This notebook follows an antibody Fv, one heavy and one light variable domain, against a cupin type-2 domain-containing protein from a Rhodospirillaceae bacterium. Cupins are a large protein family built around a small β-barrel.

Target sequence: MTHALAHTYDVSEREMIVETRDVRVHTLLLTAGQTIPWHKHSNVDDTFLCMTGKMTIRTDSEDAEISLKPGERYTAPAGVGHFVEPATDEGTKFLLIQAVGQHDYIPLDDPA

Starting binder, heavy then light: VH: QVQLVQSGAEVKKPGSSVKVSCKASGYNFTRHRIHWVRQAPGQGLEWMGWIYPSSGTTQYNEKFKGRVTITADKSTSTAYMELSSLRSEDTAVYYCARGYNSLKYWGQGTTVTVSS VL: DIQMTQSPSSLSASVGDRVTITCKASQNIYLFFAWYQQKPGKAPKSLISSASTLQSGVPSRFSGSGSGTDFTLTISSLQPEDFATYFCQQFFGRIFTFGQGTKVEIK

The two are predicted to dock like this:
Amino acid sequence: MTHALAHTYDVSEREMIVETRDVRVHTLLLTAGQTIPWHKHSNVDDTFLCMTGKMTIRTDSEDAEISLKPGERYTAPAGVGHFVEPATDEGTKFLLIQAVGQHDYIPLDDPA
Amino acid sequence: QVQLVQSGAEVKKPGSSVKVSCKASGYNFTRHRIHWVRQAPGQGLEWMGWIYPSSGTTQYNEKFKGRVTITADKSTSTAYMELSSLRSEDTAVYYCARGYNSLKYWGQGTTVTVSS
Amino acid sequence: DIQMTQSPSSLSASVGDRVTITCKASQNIYLFFAWYQQKPGKAPKSLISSASTLQSGVPSRFSGSGSGTDFTLTISSLQPEDFATYFCQQFFGRIFTFGQGTKVEIK
């Protein structure tokens, strides 16, 4: 089942592996030019595990920019705004774990 | 400080083209979308499209049916909007703006007048 | 395209009045919504993003509410500098659209 807000950004592939009331685990493929827009979640952490390529995660806490290679992971805590894109034109595939809590999606503007 | 500085006013004849520039400074140009929004005299705001300079990806308002081309030059941190086959209805102030979702930073506007 | 309809088209009010402006979307746009202020001869200024998030430097007398299809901008106590035209905007669809604007005049 496509997520209710899935059309708010384009991904090349999405596979839901686990979906319960308070846990979502899926994989996503972003190719060149595709991004996960700035957003945050009220109740869940977003954990990213890079599978292929290289990915960049920007956050609005501490102005952090995180680069992940395959096998590396990062957790954006609930309430922290974040933005995700491929680090290179080759794109990136990653596992996304959204847990534990009721999922929402709050769009955010770019940081200053 | 984030700044967007646009090229000067232009007077054009119907059927010609105009290319407006938007020079960005004070931030990483490649990391933020640039939008183009126009406003005809006494009218509201009309979104024309955006570009993401990192990838060159664009999205356009279908109203312009391929008459608009938005480009970016990463080496000069400058975005461009070219509108072709100009008509008198294209007389407007053209703004560039930076924002991913809402538009926080705006250029000063460029007046384009199309008259015979 | 997602149409945004503002009400009223214009209004006149006195300093100190509470002013409300509404905007209705033609479909559910969740929180993908912003308010702008524009003074004559100037570029628009972002006031509120994500329906209710007040932008930096914007006076606290401005507030936004709503989600889905119905959104409201409130000025709790109108000041002389609030004379302007106000625009709503959706960014849910691939094509962004603005409301037609609401002109606020000070008596």

Residues are numbered sequentially along each chain. The chemical problem was a mixed surface. On the target, greasy and aromatic residues (P37, W38, F83, Y105, P107) sat among acids (D10, E65, E85, D109, D110), with one basic residue, R58, in their midst. A binder had to bury the first group without leaving the charges unanswered. Nothing here was tested at the bench: the structures and the effects on binding alike are a model's computations. For the starting binder, the model could not settle on a dependable placement against the target.

The first variant was heavy S55A/light Q55K. Both positions lie in second CDR loops, and with the start's placement unsettled, neither old residue had contacts that could be trusted. The S55A/Q55K form was predicted to grip the target more tightly, a plain gain, and it became the baseline. In its model, light K55 formed a salt bridge with target D109, while heavy A55 only grazed A32 and G33. The new charge pairing may have helped, but the two substitutions were not separated.

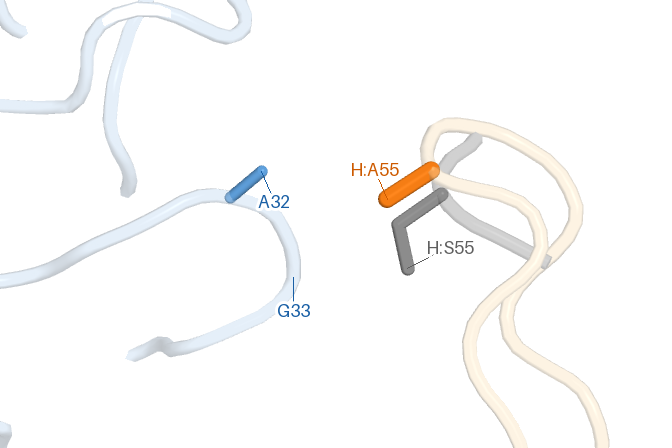
Heavy S55A, old side chain gray and new one orange, with target residues A32 and G33 in blue. Throughout, dashed lines are the polar contacts of just the one model drawn; only those that persist from model to model count as bonds in the text.

Next came heavy Y100N/light S50F. In the baseline, heavy Y100, in CDR-H3, lay against target P37, and the side chain of light S50, in CDR-L2, hydrogen-bonded to the backbone of P107. Here's the takeaway for Y100N/S50F: predicted binding deteriorated badly, and the baseline stood. The variant had no trustworthy placement, so no new contacts could be read. Asparagine is polar and lacks the ring that had covered P37, which may be part of the reason.

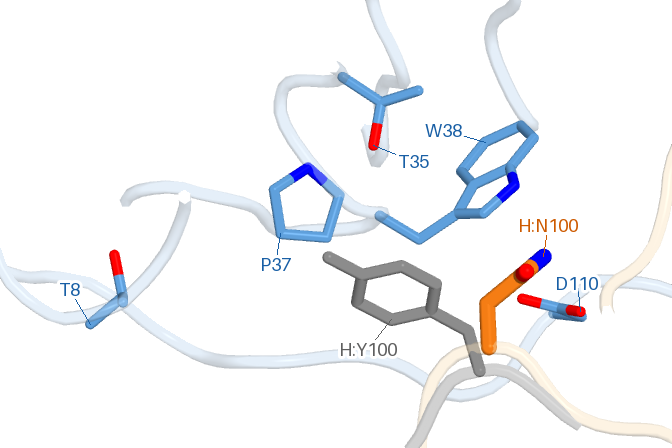
Heavy Y100N, laid onto the earlier design's pose, near target residues T8, T35, P37, W38 and D110.

The following variant was heavy R31Y/heavy Y52I. Heavy R31, in CDR-H1, formed a salt bridge with target E65; it also lay along R58, a like charge, and hydrogen-bonded to it through its own backbone. Heavy Y52, in CDR-H2, rested on T35 and hydrogen-bonded to E85. R31Y/Y52I probably impairs binding, and by a wide margin in the model, so the baseline was kept. The interface could no longer be placed with confidence. Tyrosine has no positive charge for E65 and isoleucine cannot hydrogen-bond to E85, so two acids probably lost their partners.

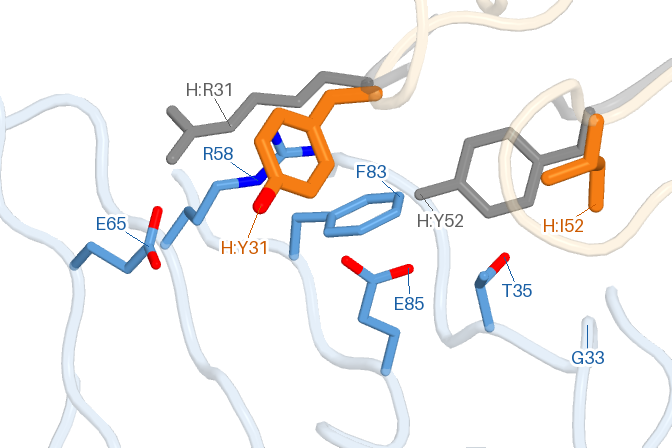
Heavy R31Y and Y52I, laid onto the earlier design's pose, near target residues G33, T35, R58, E65, F83 and E85.

Heavy R31H/light S50F revisited two positions: the arginine paired with target E65 and the serine bonded to the backbone of P107. The R31H/S50F form was predicted to grip the target less tightly, a plain loss rather than a severe one, and was set aside. Its contacts were too uncertain to interpret. Histidine is usually mostly neutral, so a weaker answer to E65 is plausible, but phenylalanine at light 50 also removed a hydrogen-bonding group.

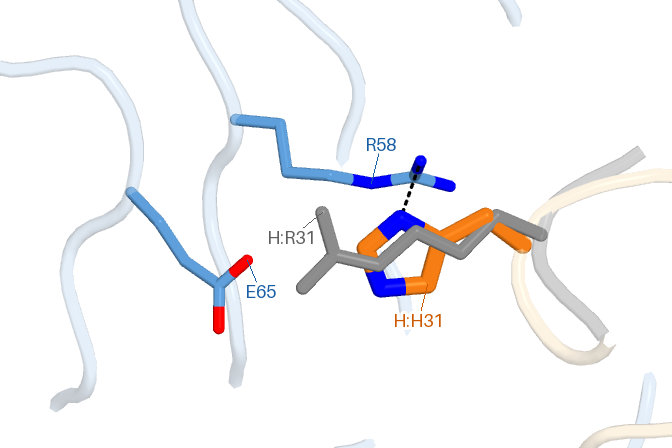
Heavy R31H beside target residues R58 and E65.

Heavy R31W/light F32R kept the same arginine in play and added light F32, a CDR-L1 ring that lay against target T8, Y105 and P107. Here's the takeaway for R31W/F32R: binding was expected to deteriorate sharply, and the baseline did not change. No firm pose emerged. One substitution removed a positive charge near E65 and the other put a charge where a ring had covered greasy residues; either could have hurt.

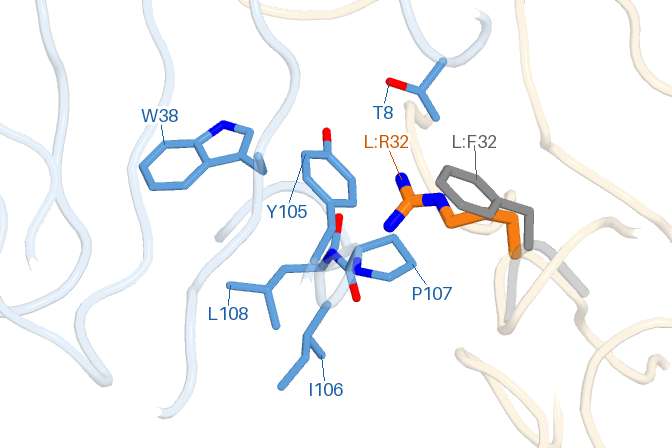
Light F32R, laid onto the earlier design's pose, near target residues T8, W38, Y105, I106, P107 and L108.

Heavy Y100K/light R94H returned to the tyrosine on target P37 and paired it with light R94, a CDR-L3 residue in a salt bridge with D10. Y100K/R94H probably impairs binding, with a large predicted loss, and the baseline stayed in place. The model gave no reliable contacts for either new residue. Lysine offers P37 no aromatic face, and histidine is a less dependable positive partner for D10; the pair cannot be untangled.

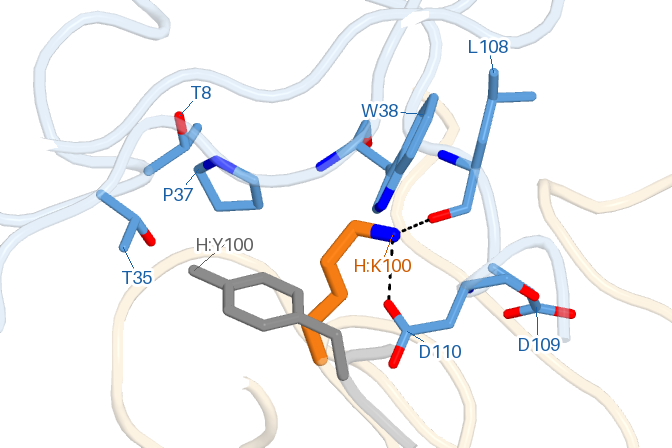
Heavy Y100K near target residues T8, T35, P37, W38, L108, D109 and D110.

Heavy Y100F changed that CDR-H3 position alone, removing only the hydroxyl from the ring on target P37. The Y100F form was predicted to grip the target far more tightly and became the new baseline. F100 now covered T35, P37, F83 and D110, and its backbone hydrogen-bonded to D110. Heavy Y52 also gained contact with G33, while the backbone bond from heavy R31 to R58 and a hydrogen bond from light S49 to D109 disappeared. The likeliest reason is that a wholly nonpolar ring suits the pocket lined by P37 and F83.

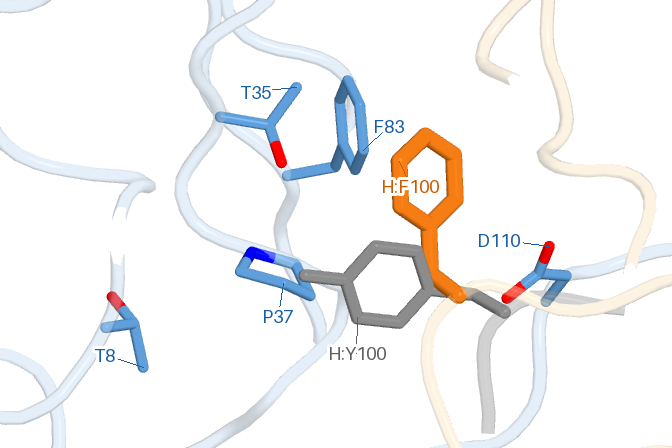
Heavy Y100F with target residues T8, T35, P37, F83 and D110.

Heavy Y105F/light S50K followed. Heavy Y105, late in CDR-H3, made only marginal contact with target A112; light S50 still held the backbone of P107. Here's the takeaway for Y105F/S50K: predicted binding deteriorated severely, and the baseline was retained. K50 lay across I106, P107 and L108, F105 had no lasting contact, and heavy F100 lost its touch on T35. Trading serine's hydrogen bond for a bulky charged chain may have cost something, but these contacts do not account for so large a drop.

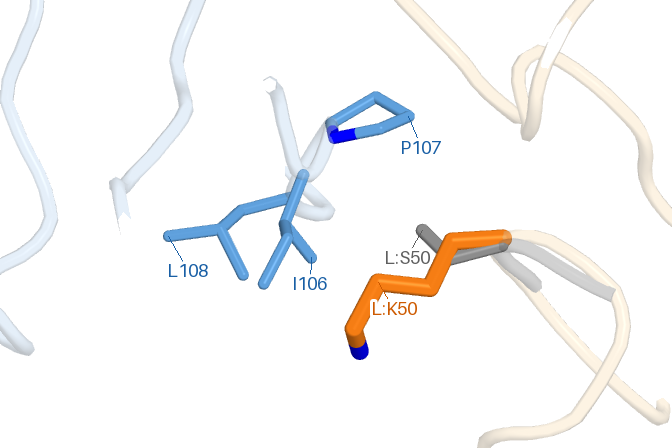
Light S50K with target residues I106, P107 and L108.

Heavy G99R/light F91S was next. Heavy G99, beside F100, had a slight contact with target D110; light F91, in CDR-L3, lay against P107. G99R/F91S probably impairs binding, and the modelled loss was large, so the baseline held. The pose dissolved into uncertainty. Arginine is far bulkier than glycine, and serine is too small and polar to replace the ring on P107, though the share owed to each is unknown.

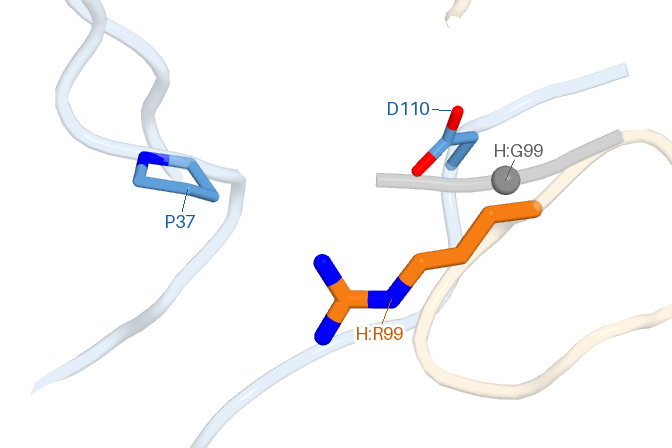
Heavy G99R, laid onto the earlier design's pose, near target residues P37 and D110.

Light K55Q/light I95V tested the salt bridge between K55 and target D109, alongside I95, which had no lasting target contact. The K55Q/I95V form was predicted to grip the target about as tightly, and the baseline was left as it was. Q55 hydrogen-bonded to D109, light S49 regained its own hydrogen bond there, and V95 stayed out of contact. Polar bonding probably made up for the lost charge.

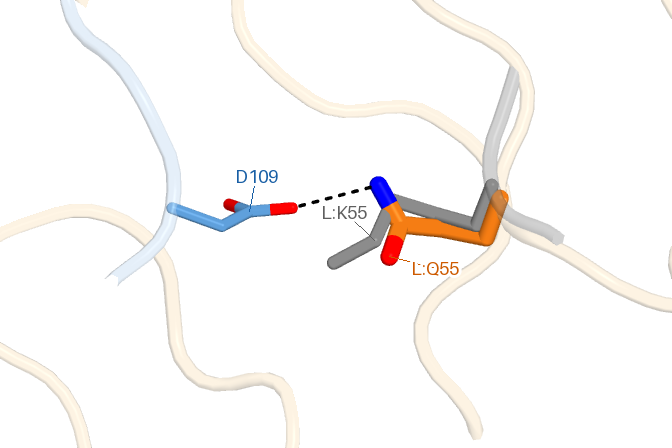
Light K55Q beside target residue D109.

Heavy K104R altered a CDR-H3 lysine at the fringe of target D109. Here's the takeaway for K104R: predicted binding held steady, and the baseline was not replaced. R104 touched D109 just as lightly. Both side chains are positively charged, which probably explains the small effect.

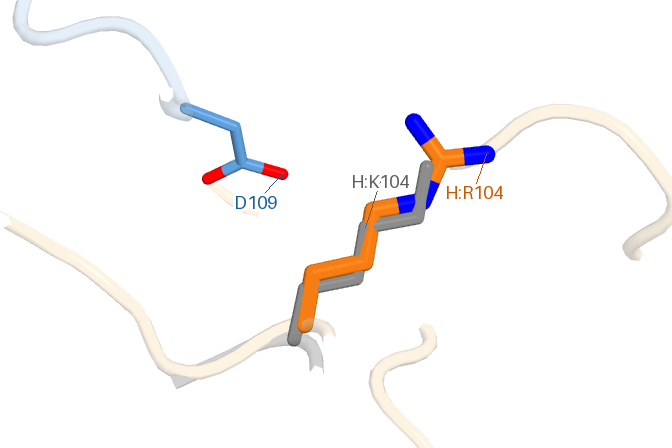
Heavy K104R beside target residue D109.

Heavy R33K/heavy G99Y joined a CDR-H1 arginine that brushed target T35 to the glycine near D110. R33K/G99Y probably impairs binding, heavily by the model's estimate, and the baseline remained. No settled contacts survived. Since R33K preserves charge, the added bulk at 99 is a reasonable suspect, but not a proven one.

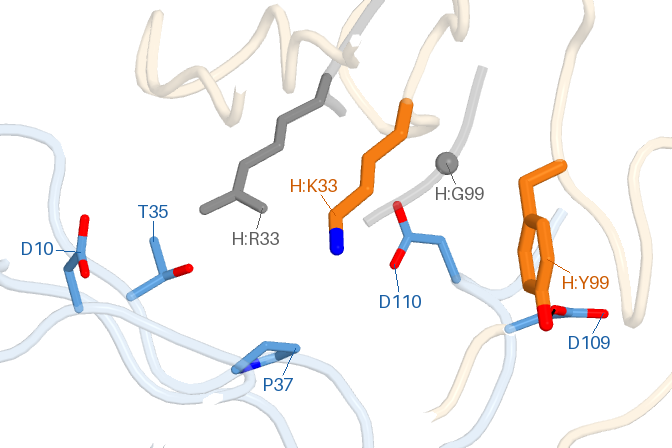
Heavy R33K and G99Y near target residues D10, T35, P37, D109 and D110.

Light F32I stood alone, replacing the CDR-L1 ring that lay on target Y105 and P107. The F32I form was predicted to grip the target far less tightly and was dropped. The model lost its confident placement. Isoleucine is greasy too, so the flat aromatic face, rather than hydrophobicity alone, was probably what mattered.

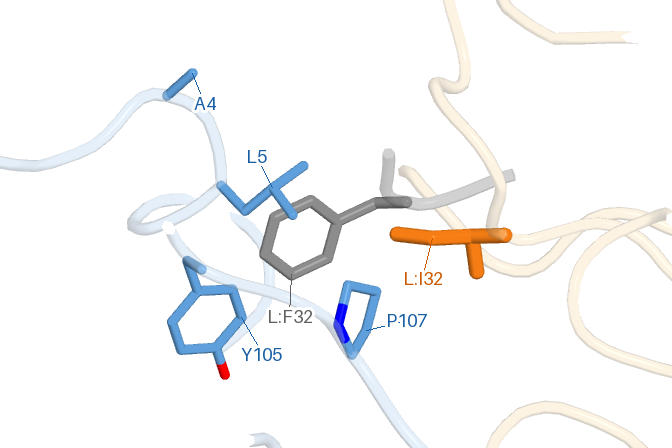
Light F32I near target residues A4, L5, Y105 and P107.

Light L31I/light S49D changed L31, which lightly touched target Y105, I106 and P107, and S49, a framework residue at the edge of D109. Here's the takeaway for L31I/S49D: binding was predicted to deteriorate greatly, and the baseline endured. Neither new residue could be placed reliably. An aspartate facing D109 would set two negative charges near each other, a likely problem, though L31I may have contributed.

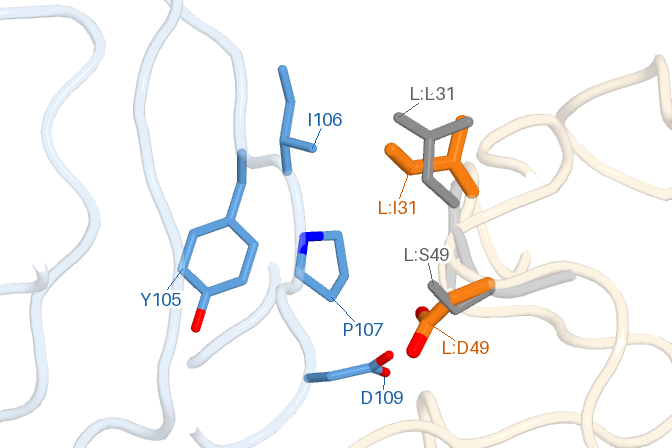
Light L31I and S49D, laid onto the earlier design's pose, near target residues Y105, I106, P107 and D109.

Heavy S54K/light Y30E paired a CDR-H2 serine without lasting target contact and a CDR-L1 tyrosine that only grazed target M1. S54K/Y30E probably improves binding, a plain gain in the model, and it became the baseline. K54 formed a salt bridge with E85 and hydrogen-bonded to the backbone of P86, despite sitting near the like-charged R58; E30 had no steady contact. The new pairing with E85 is the likelier source, but Y30E was not tested apart.

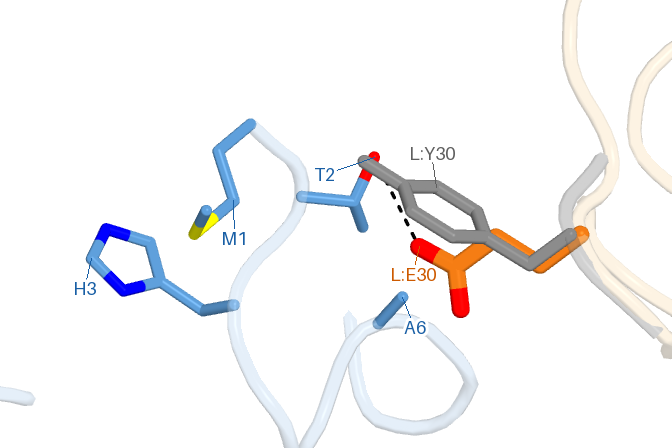
Light Y30E near target residues M1, T2, H3 and A6.

That variant was the best overall, predicted to bind far better than the start, and its modelled interface was confident.

Final binder, heavy then light: VH: QVQLVQSGAEVKKPGSSVKVSCKASGYNFTRHRIHWVRQAPGQGLEWMGWIYPKAGTTQYNEKFKGRVTITADKSTSTAYMELSSLRSEDTAVYYCARGFNSLKYWGQGTTVTVSS VL: DIQMTQSPSSLSASVGDRVTITCKASQNIELFFAWYQQKPGKAPKSLISSASTLKSGVPSRFSGSGSGTDFTLTISSLQPEDFATYFCQQFFGRIFTFGQGTKVEIK

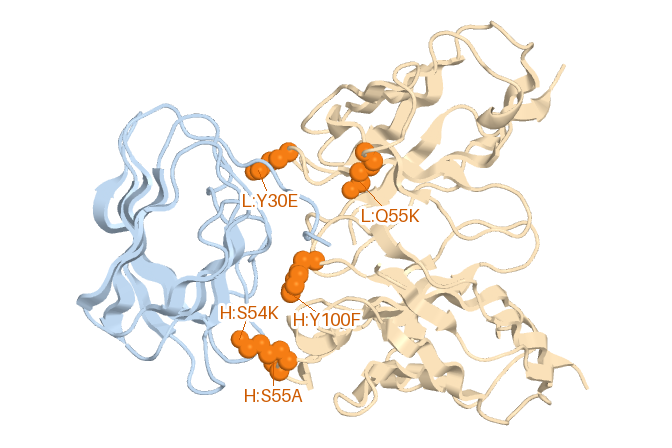
The whole final complex, target pale blue and binder pale orange, with side chains that differ from the start as orange spheres.

For this target, the predictions favor aromatic rings over the greasy patches and positive side chains over the acids. Heavy 100 wants phenylalanine, set among T35, P37, F83 and D110; tyrosine was weaker, and the variants with asparagine or lysine there fell far behind. Light 32 wants its phenylalanine on Y105 and P107, since even isoleucine failed alone. Light F91 on P107 looks worth keeping, though its replacement was never isolated.

Among the charges, the predictions favor arginine at heavy 31 for E65, lysine at heavy 54 for E85, and arginine at light 94 for D10; each rests on variants that carried a second substitution. Heavy Y52 also reaches E85 by a hydrogen bond. For D109, light 55 seems to accept lysine or glutamine. A small serine at light 50, bonded to the backbone of P107, appears better than phenylalanine or lysine, again with doubt. What to avoid, on this evidence, is losing the ring at heavy 100 or light 32, and probably bulk at heavy 99 or a negative charge beside D109.